A glutamate on a helix stands out in this site on an Enterococcus 4'-phosphopantetheinyl transferase domain-containing protein: the starting antibody Fv meets it with both chains, engaging its backbone as well as its charged side chain.

Target sequence: MLHQVINILKEQTGIETTEKDWGFESVTAEREELDPAIIQISKTELPSLVMTHLFVYVDQELGKDYVVYFLTDINSEHEFTRGLLIEGKLQWDLNGGSHD

Starting design: VH: DVQLQESGPSLVKPSQTLSLTCSVTGDTKGDFEWSWIRKFPGNRLEYMGYVYGNIAKGYNPSLKSRISITRDTSKNQYYLDLNSVTTEDTATYYCANLYNFYWGQGTLVTVSA VL: DIVLTQSPATLSVTPGNSVSLSCRASQSISSALHWYQQKSHESPRLLIKYASTLDSGIPSRFRGRGRGTRFRLSINSVETEDFGMYFCQQARTSRRTFGGGTKLEIK

Modelled complex:
Amino acid sequence: MLHQVINILKEQTGIETTEKDWGFESVTAEREELDPAIIQISKTELPSLVMTHLFVYVDQELGKDYVVYFLTDINSEHEFTRGLLIEGKLQWDLNGGSHD
Amino acid sequence: DVQLQESGPSLVKPSQTLSLTCSVTGDTKGDFEWSWIRKFPGNRLEYMGYVYGNIAKGYNPSLKSRISITRDTSKNQYYLDLNSVTTEDTATYYCANLYNFYWGQGTLVTVSA
Amino acid sequence: DIVLTQSPATLSVTPGNSVSLSCRASQSISSALHWYQQKSHESPRLLIKYASTLDSGIPSRFRGRGRGTRFRLSINSVETEDFGMYFCQQARTSRRTFGGGTKLEIK
Repeated sequence: MLHQVINILKEQTGIETTEKDWGFESVTAEREELDPAIIQISKTELPSLVMTHLFVYVDQELGKDYVVYFLTDINSEHEFTRGLLIEGKLQWDLNGGSHD
Repeated sequence: DVQLQESGPSLVKPSQTLSLTCSVTGDTKGDFEWSWIRKFPGNRLEYMGYVYGNIAKGYNPSLKSRISITRDTSKNQYYLDLNSVTTEDTATYYCANLYNFYWGQGTLVTVSA
Repeated sequence: DIVLTQSPATLSVTPGNSVSLSCRASQSISSALHWYQQKSHESPRLLIKYASTLDSGIPSRFRGRGRGTRFRLSINSVETEDFGMYFCQQARTSRRTFGGGTKLEIK
């Protein structure tokens, strides 16, 4: 997952990072706590509990934060959605398009 | 080298809204995770809720109808609003980034008629 | 919500003796448990992260262990500066919870 995150950031922004640059947290969240804008599907298409995987990189030179997230099933590796946030704004979604 | 500082009134009357500000300074521009926690007389800690940028927010069920946590990224500030307070809301209030383990110094709020 | 039950509520100890504090989770939280110390008029101080990892600058007399639902914090040879409140906190879910605390006091 972390190599995939490094590649996502490089492909979307041109920024190269290493494993040491990233913080990681994986926690269970209730679907009602999630912002619908980041999941791009109806919350009712999610189970009541989802696993959230958050990868955070803070670029000290640019003063920007980058978050790559994945929403998966709690009991399997099934992925519902993913995205890239720059300064908290969605830049990339499951369909690979820019999010205006 | 991140600093968090709570600010707001130290005295609030019952039935009013308690409004606090967390001001963040230092090297992080993280709009990532911000939590509010309070410590009651008798030293019990209560997690109140969080906001993760535009990804998620969640509130303690016991406070759910009364609490709002919001942000102003242009000011690097995070806000706690707690409606309809009673004397049982008297506590020291902390803002924190529990992802990176940063805590503010805390601010005592007394709810009294 | 995940409920954390700490025991005992109060623990009286003579400096130089060792103690162990308990935290039990209502469901498995794997290793997503942190321990804090809080002295009067201070913010909580992180001691142990992820059940067993000592935070930077914390004395080695503190040791955390456990996984799943049962966790313990040990303090070998308690020093006078160790008296105060101790809290466990789960981080398995985005909405965290704290235990009720253990007060460590001089006997």

Every structure and outcome here is computed, and nothing is measured. Antibody residues are marked heavy or light and numbered sequentially along each chain. Unmarked residues, like that glutamate, E33, belong to the target.

Problem: In trial 1, are heavy I55→V and light R95→Q predicted to weaken or strengthen the binder's grip?

Solution: Weaken it, greatly. Heavy I55 rests against I38 and L85 and shares a backbone hydrogen bond with D35, while light R95 forms salt bridges with E30 and E33. The variant has no reliable pose. Valine's shorter reach and glutamine's lack of charge could both contribute.

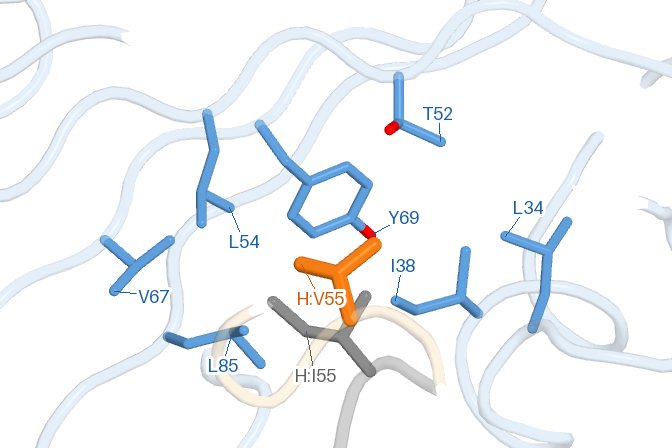
Heavy I55→V near I38, L54 and L85, with the old side chain gray, the new one orange and target residues blue. Each close-up shows one of several predicted models, with close polar atoms joined by dashes; a bond that most other predictions lack is treated as absent in the text.

Problem: True or false: trial 2's heavy Y52→S and light R95→K would cost some predicted binding.

Solution: False; predicted binding is about the same, so the starting design stays. Lysine keeps the salt bridges to E30 and E33, suggesting that either positive side chain can serve. Serine only grazes L54, where the tyrosine packed.

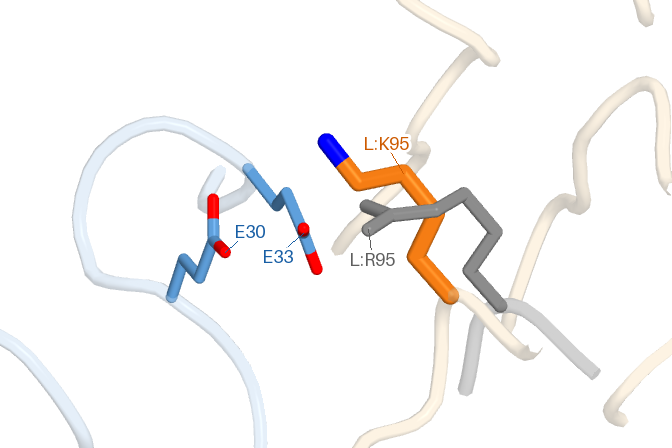
Light R95→K beside E30 and E33.

Problem: Would trial 3's heavy D27→S, heavy F32→Y and heavy G58→K make modelled binding worse or better?

Solution: Much worse, with no dependable pose. Heavy D27 and heavy G58 originally just brush Q60 and E33, respectively, while heavy F32 lies against L54 and V56. A hydroxyl may suit that greasy patch poorly, or lysine may crowd the helix, but the causes cannot be separated.

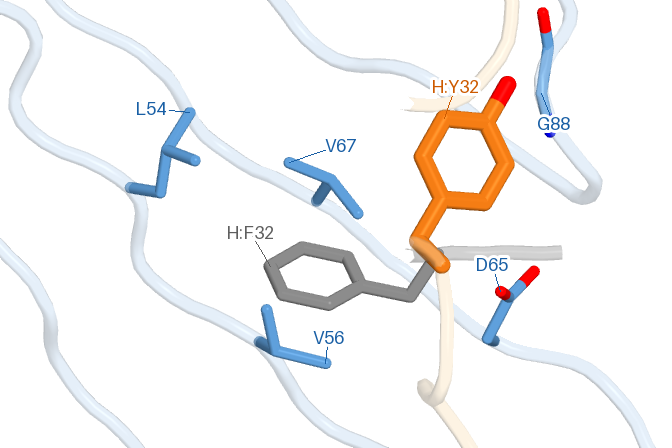
Heavy F32→Y, overlaid on the earlier pose, near L54 and V56.

Problem: Might trial 4, with heavy F32→V and light R95→G, be expected to bind more poorly?

Solution: Yes, poorer binding is expected. The variant cannot be placed with confidence, but valine offers L54 and V56 less surface than the ring does, and glycine cannot form salt bridges with E30 and E33.

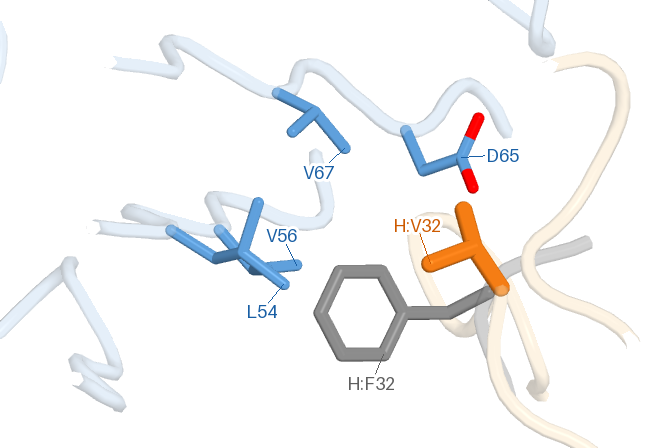
Heavy F32→V, overlaid on the earlier pose, near L54 and V56.

Problem: What's the likely effect of heavy G58→A and light R96→T in trial 5?

Solution: Likely a loss in binding. Threonine gives up the charge that light R96 pairs with E25, and alanine adds a methyl group near E33. Either might hurt, though no trustworthy pose shows how.

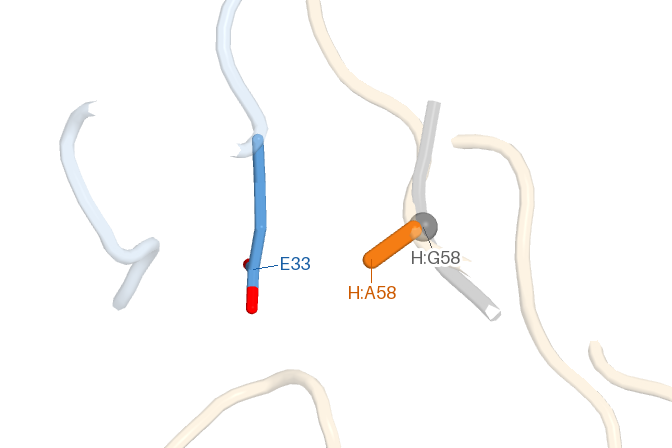
Heavy G58→A beside E33.

Problem: Do trial 6's heavy I55→Q and light R92→F weaken or strengthen the predicted grip?

Solution: They weaken it sharply, leaving the pose uncertain. Glutamine brings a polar amide where isoleucine meets the hydrophobic I38 and L85, a plausible mismatch. Light R92 bonds to T28 through its backbone, so that contact says little about phenylalanine's role.

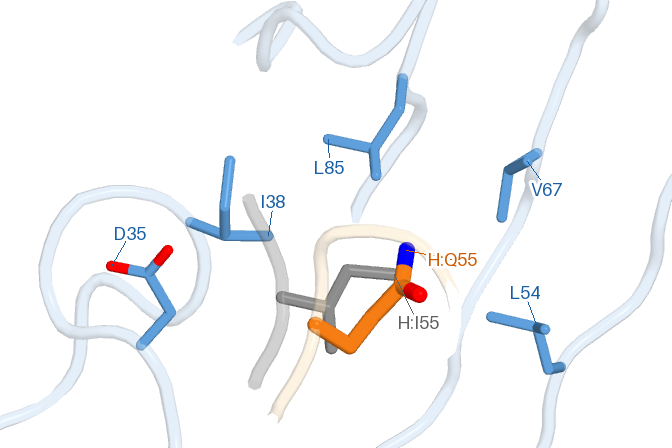
Heavy I55→Q near D35, I38 and L85.

Problem: True or false: heavy Y50→W and heavy Y52→F, in trial 7, would reduce predicted binding.

Solution: False; a large gain is predicted, and this becomes the best design so far. Tryptophan keeps a hydrogen bond to E33 while spreading its larger ring over V27, A29 and E33. Phenylalanine contacts E25, V27 and T52 in addition to L54. Broader coverage of these strands probably helps, although light S94 loses its backbone bond to T28.

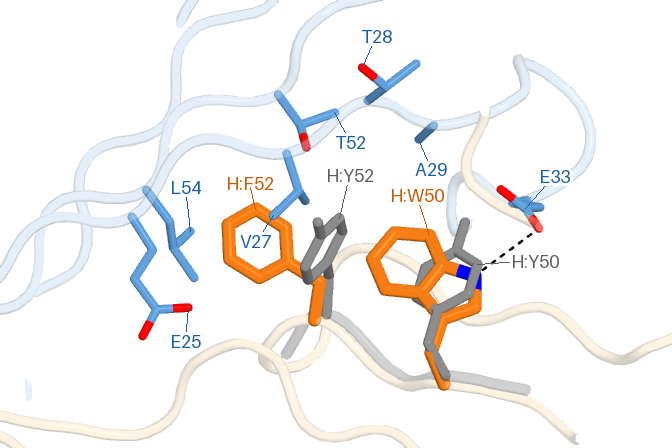
Heavy Y50→W and heavy Y52→F near V27, A29, E33 and L54, with the old binder overlaid on the new pose.

Problem: Hypothetically, would heavy K57→N in trial 8 make computed binding worse or better?

Solution: Worse. The backbone hydrogen bond to E33 survives, so the direct contact doesn't explain it. Changes elsewhere might: heavy N54 loses its bond to the G88 backbone, heavy N97 loses its bond to E25, and heavy D31 brings its negative charge close to E25.

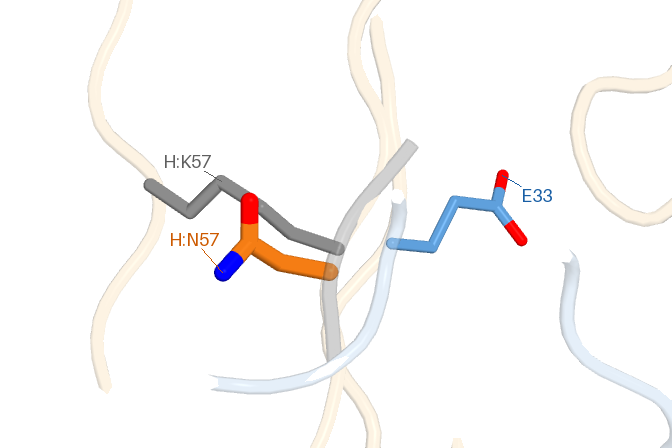
Heavy K57→N beside E33.

Problem: Might heavy Y99→W and light R95→H be expected to impair binding in trial 9?

Solution: Yes, far poorer binding is expected. Tryptophan retains the tyrosine's packing with E25 and V27, but not S26. Histidine, shorter than arginine and mostly neutral, loses the E30 salt bridge and only skims E33. Light R92 also lets go of N75.

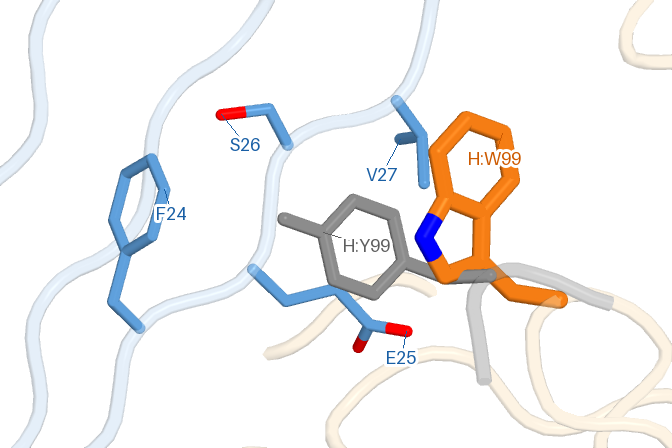
Heavy Y99→W alongside F24, E25, S26 and V27.

Problem: What's the likely effect of trial 10's heavy A56→Y and light T93→V?

Solution: A large predicted loss in binding. Tyrosine keeps alanine's contact with L34, reaches A29 and E33, and hydrogen-bonds to T52, while valine sits against L49 as threonine did. Those contacts don't explain the drop. The added bulk may disturb the fit, since bonds from heavy N54 to G88 and light R92 to N75 disappear.

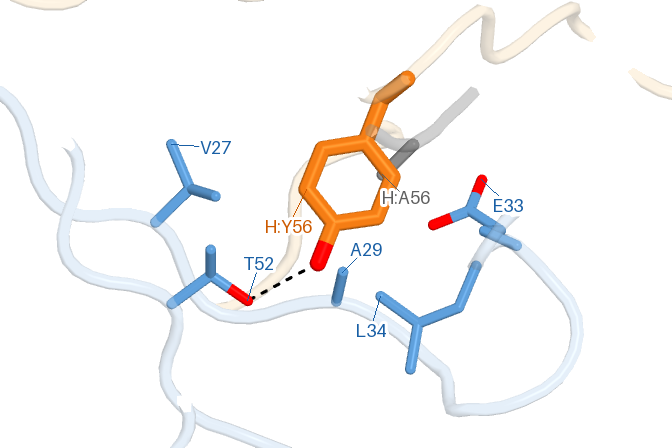
Heavy A56→Y among A29, E33, L34 and T52.

Problem: In trial 11, do heavy G58→D, light S94→A and light R95→G loosen or tighten the modelled grip?

Solution: They loosen it greatly, and the pose shifts. The mutated light residues abandon a hydrogen bond to E33 and a salt bridge to E30, bonding to E25 through their backbones instead. Aspartate lands against V27, and heavy W50 loses its E33 bond. The acidic patch appears to have lost the partners that held the binder in position.

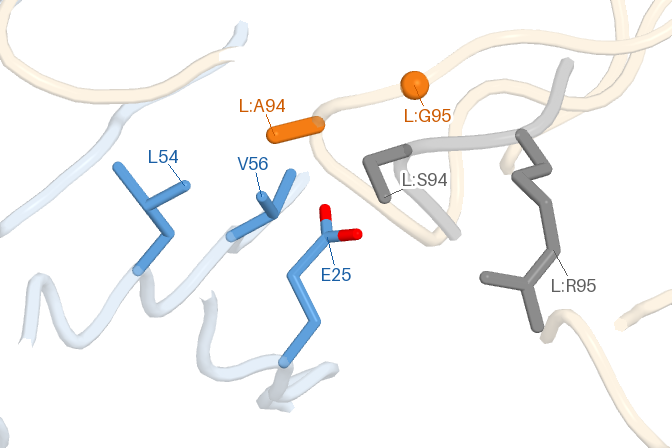
Light S94→A and light R95→G near E25, L54 and V56, with the old binder overlaid on the new pose.

Problem: True or false: trial 12's heavy D31→L, heavy F32→L and heavy G53→Y would sacrifice predicted binding.

Solution: False; predicted binding improves, making this the best design so far. Where glycine scarcely reached L54, heavy Y53 covers L54 and V67 and hydrogen-bonds to D65. Heavy L32 gives up G23 and F24 but holds L54 and V56 and bonds to E25 through its backbone. Heavy L31 makes little contact, though it removes a negative charge near an acidic surface. Any of these mutations may contribute.

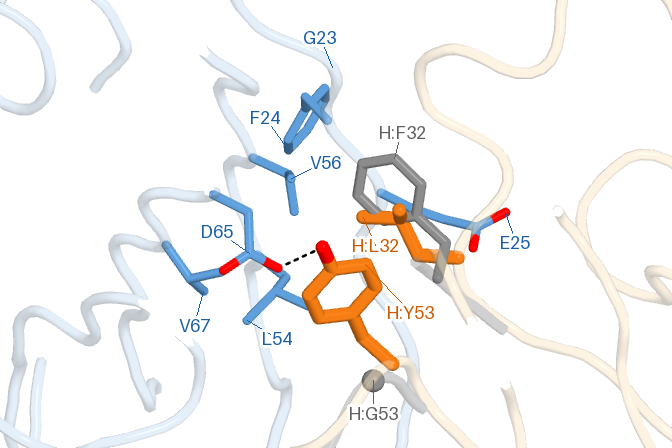
Heavy F32→L and heavy G53→Y near E25, L54, V56, D65 and V67.

Problem: Would heavy I55→Q and light S94→L make predicted binding worse or better in trial 13?

Solution: Far worse, and no convincing pose emerges. Heavy I55 now nestles among I38, I39, T52, L54 and Y69, a largely hydrophobic pocket that probably disfavors glutamine. Leucine also cannot replace the serine hydroxyl as a partner for E33.

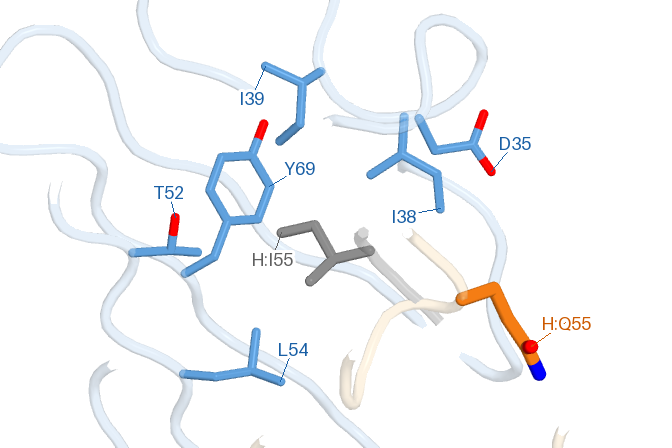
Heavy I55→Q, overlaid on the earlier pose, among I38, I39, L54 and Y69.

Problem: Might trial 14, with heavy L32→F, heavy N97→R and light R92→V, be expected to bind more poorly?

Solution: No; predicted binding is similar, and the mutations are not kept. Phenylalanine regains G23 and F24, arginine turns a hydrogen bond with E25 into a salt bridge, and valine stays at the fringe near T28 and L49. Heavy I55 loses contact with I39, which may offset those additions.

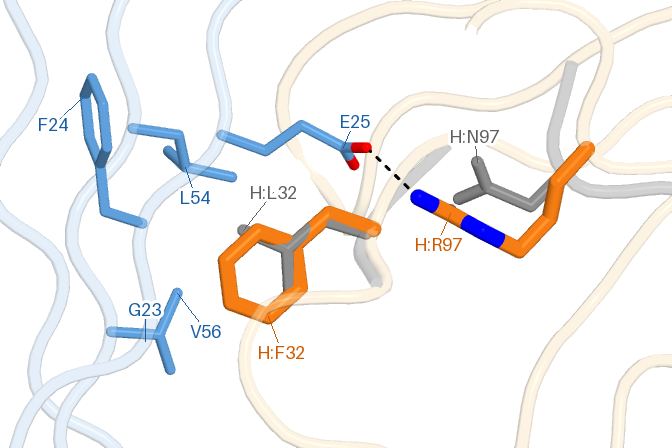
Heavy L32→F and heavy N97→R near G23, F24 and E25.

Problem: What's the likely effect of heavy L32→F, heavy F52→Y and heavy N54→S in trial 15?

Solution: Binding is predicted to fall. Phenylalanine again reaches G23 and F24, and serine, like asparagine, makes only glancing contacts. Tyrosine bonds to the E25 backbone but stops packing against E25 and T52, while heavy I55 slips off I39 and T52. The new bond may not repay that lost packing.

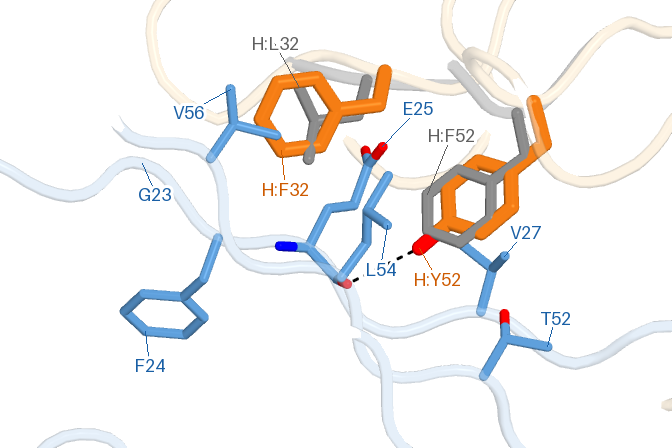
Heavy L32→F and heavy F52→Y near F24, E25, V27, T52 and L54.

Problem: Are trial 16's heavy F52→Y and heavy Y53→G expected to weaken or strengthen the grip?

Solution: Weaken it, by a wide margin. Heavy Y52 preserves the phenylalanine's packing and bonds to the E25 backbone, but glycine forfeits L54, V67 and D65. Losing the heavy Y53 ring seems the likelier cause, though neither mutation is tested alone.

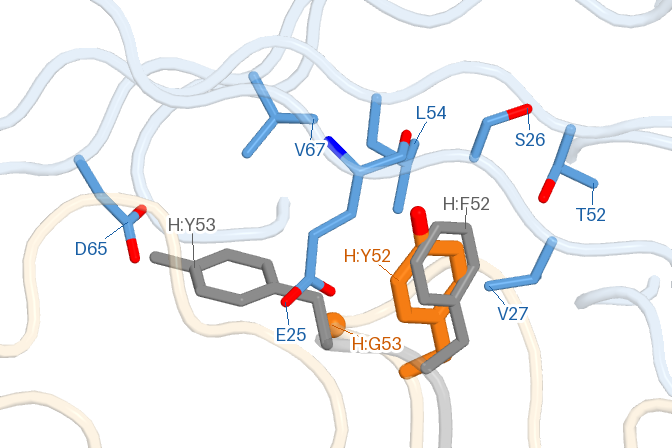
Heavy F52→Y and heavy Y53→G near E25, L54, D65 and V67.

Problem: True or false: heavy G30→Y, in trial 17, would cost some predicted binding.

Solution: False; predicted binding increases, and the mutation is kept. Glycine only brushes G23, F24 and E25, whereas tyrosine lies against V56, V58 and D65 and hydrogen-bonds to D65. A ring for the valines and a hydroxyl for the aspartate plausibly outweigh heavy K29's lost contacts with K20, W22 and G23.

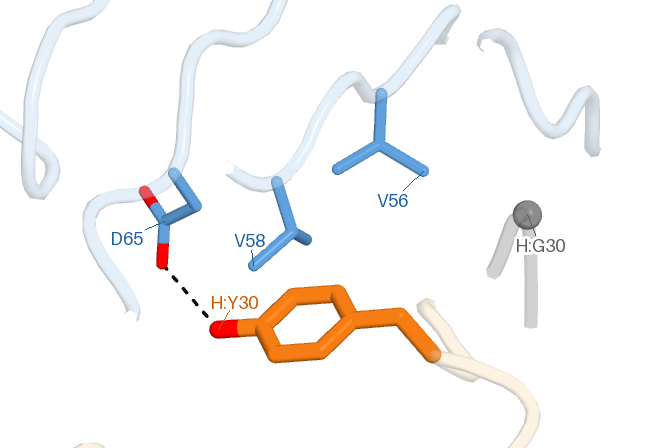
Heavy G30→Y near V56, V58 and D65, with the old binder overlaid on the new pose.

The best design overall carries heavy G30→Y, heavy D31→L, heavy F32→L, heavy Y50→W, heavy Y52→F and heavy G53→Y, with the light chain unchanged. Its interface is modelled with confidence, and it is predicted to bind far better than the start.

Final design: VH: DVQLQESGPSLVKPSQTLSLTCSVTGDTKYLLEWSWIRKFPGNRLEYMGWVFYNIAKGYNPSLKSRISITRDTSKNQYYLDLNSVTTEDTATYYCANLYNFYWGQGTLVTVSA VL: DIVLTQSPATLSVTPGNSVSLSCRASQSISSALHWYQQKSHESPRLLIKYASTLDSGIPSRFRGRGRGTRFRLSINSVETEDFGMYFCQQARTSRRTFGGGTKLEIK

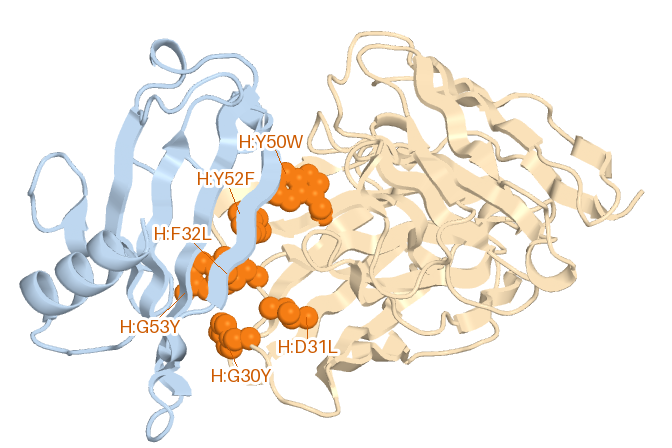
The whole final complex, with the target pale blue, the binder pale orange and side chains that differ from the start as orange spheres.

So what does this target want? The predictions favor aromatic and hydrophobic cover for its strands: heavy W50 over V27 and A29, heavy F52 over V27, T52 and L54, and leucine or phenylalanine at heavy position 32 against L54 and V56. Where that surface meets D65, heavy Y30 and heavy Y53 supply both packing and hydrogen bonds, though only heavy Y30's benefit is shown in isolation. Heavy I55 suits the neighboring hydrophobic pocket, while its backbone and that of heavy K57 pair with D35 and E33.

The glutamates favor positive or hydrogen-bonding partners: arginine or lysine at light position 95 for E30 and E33, light S94 and heavy W50 for E33, and heavy N97 for E25, with heavy Y99 packed alongside.

The predictions argue against asparagine at heavy position 57. Less certainly, because the mutations come in combinations, they also discourage removing the charge of light R95 or light R96, making heavy I55 smaller or polar, restoring the hydroxyl on heavy F52, stripping the ring from heavy Y53, and enlarging heavy A56 or heavy G58.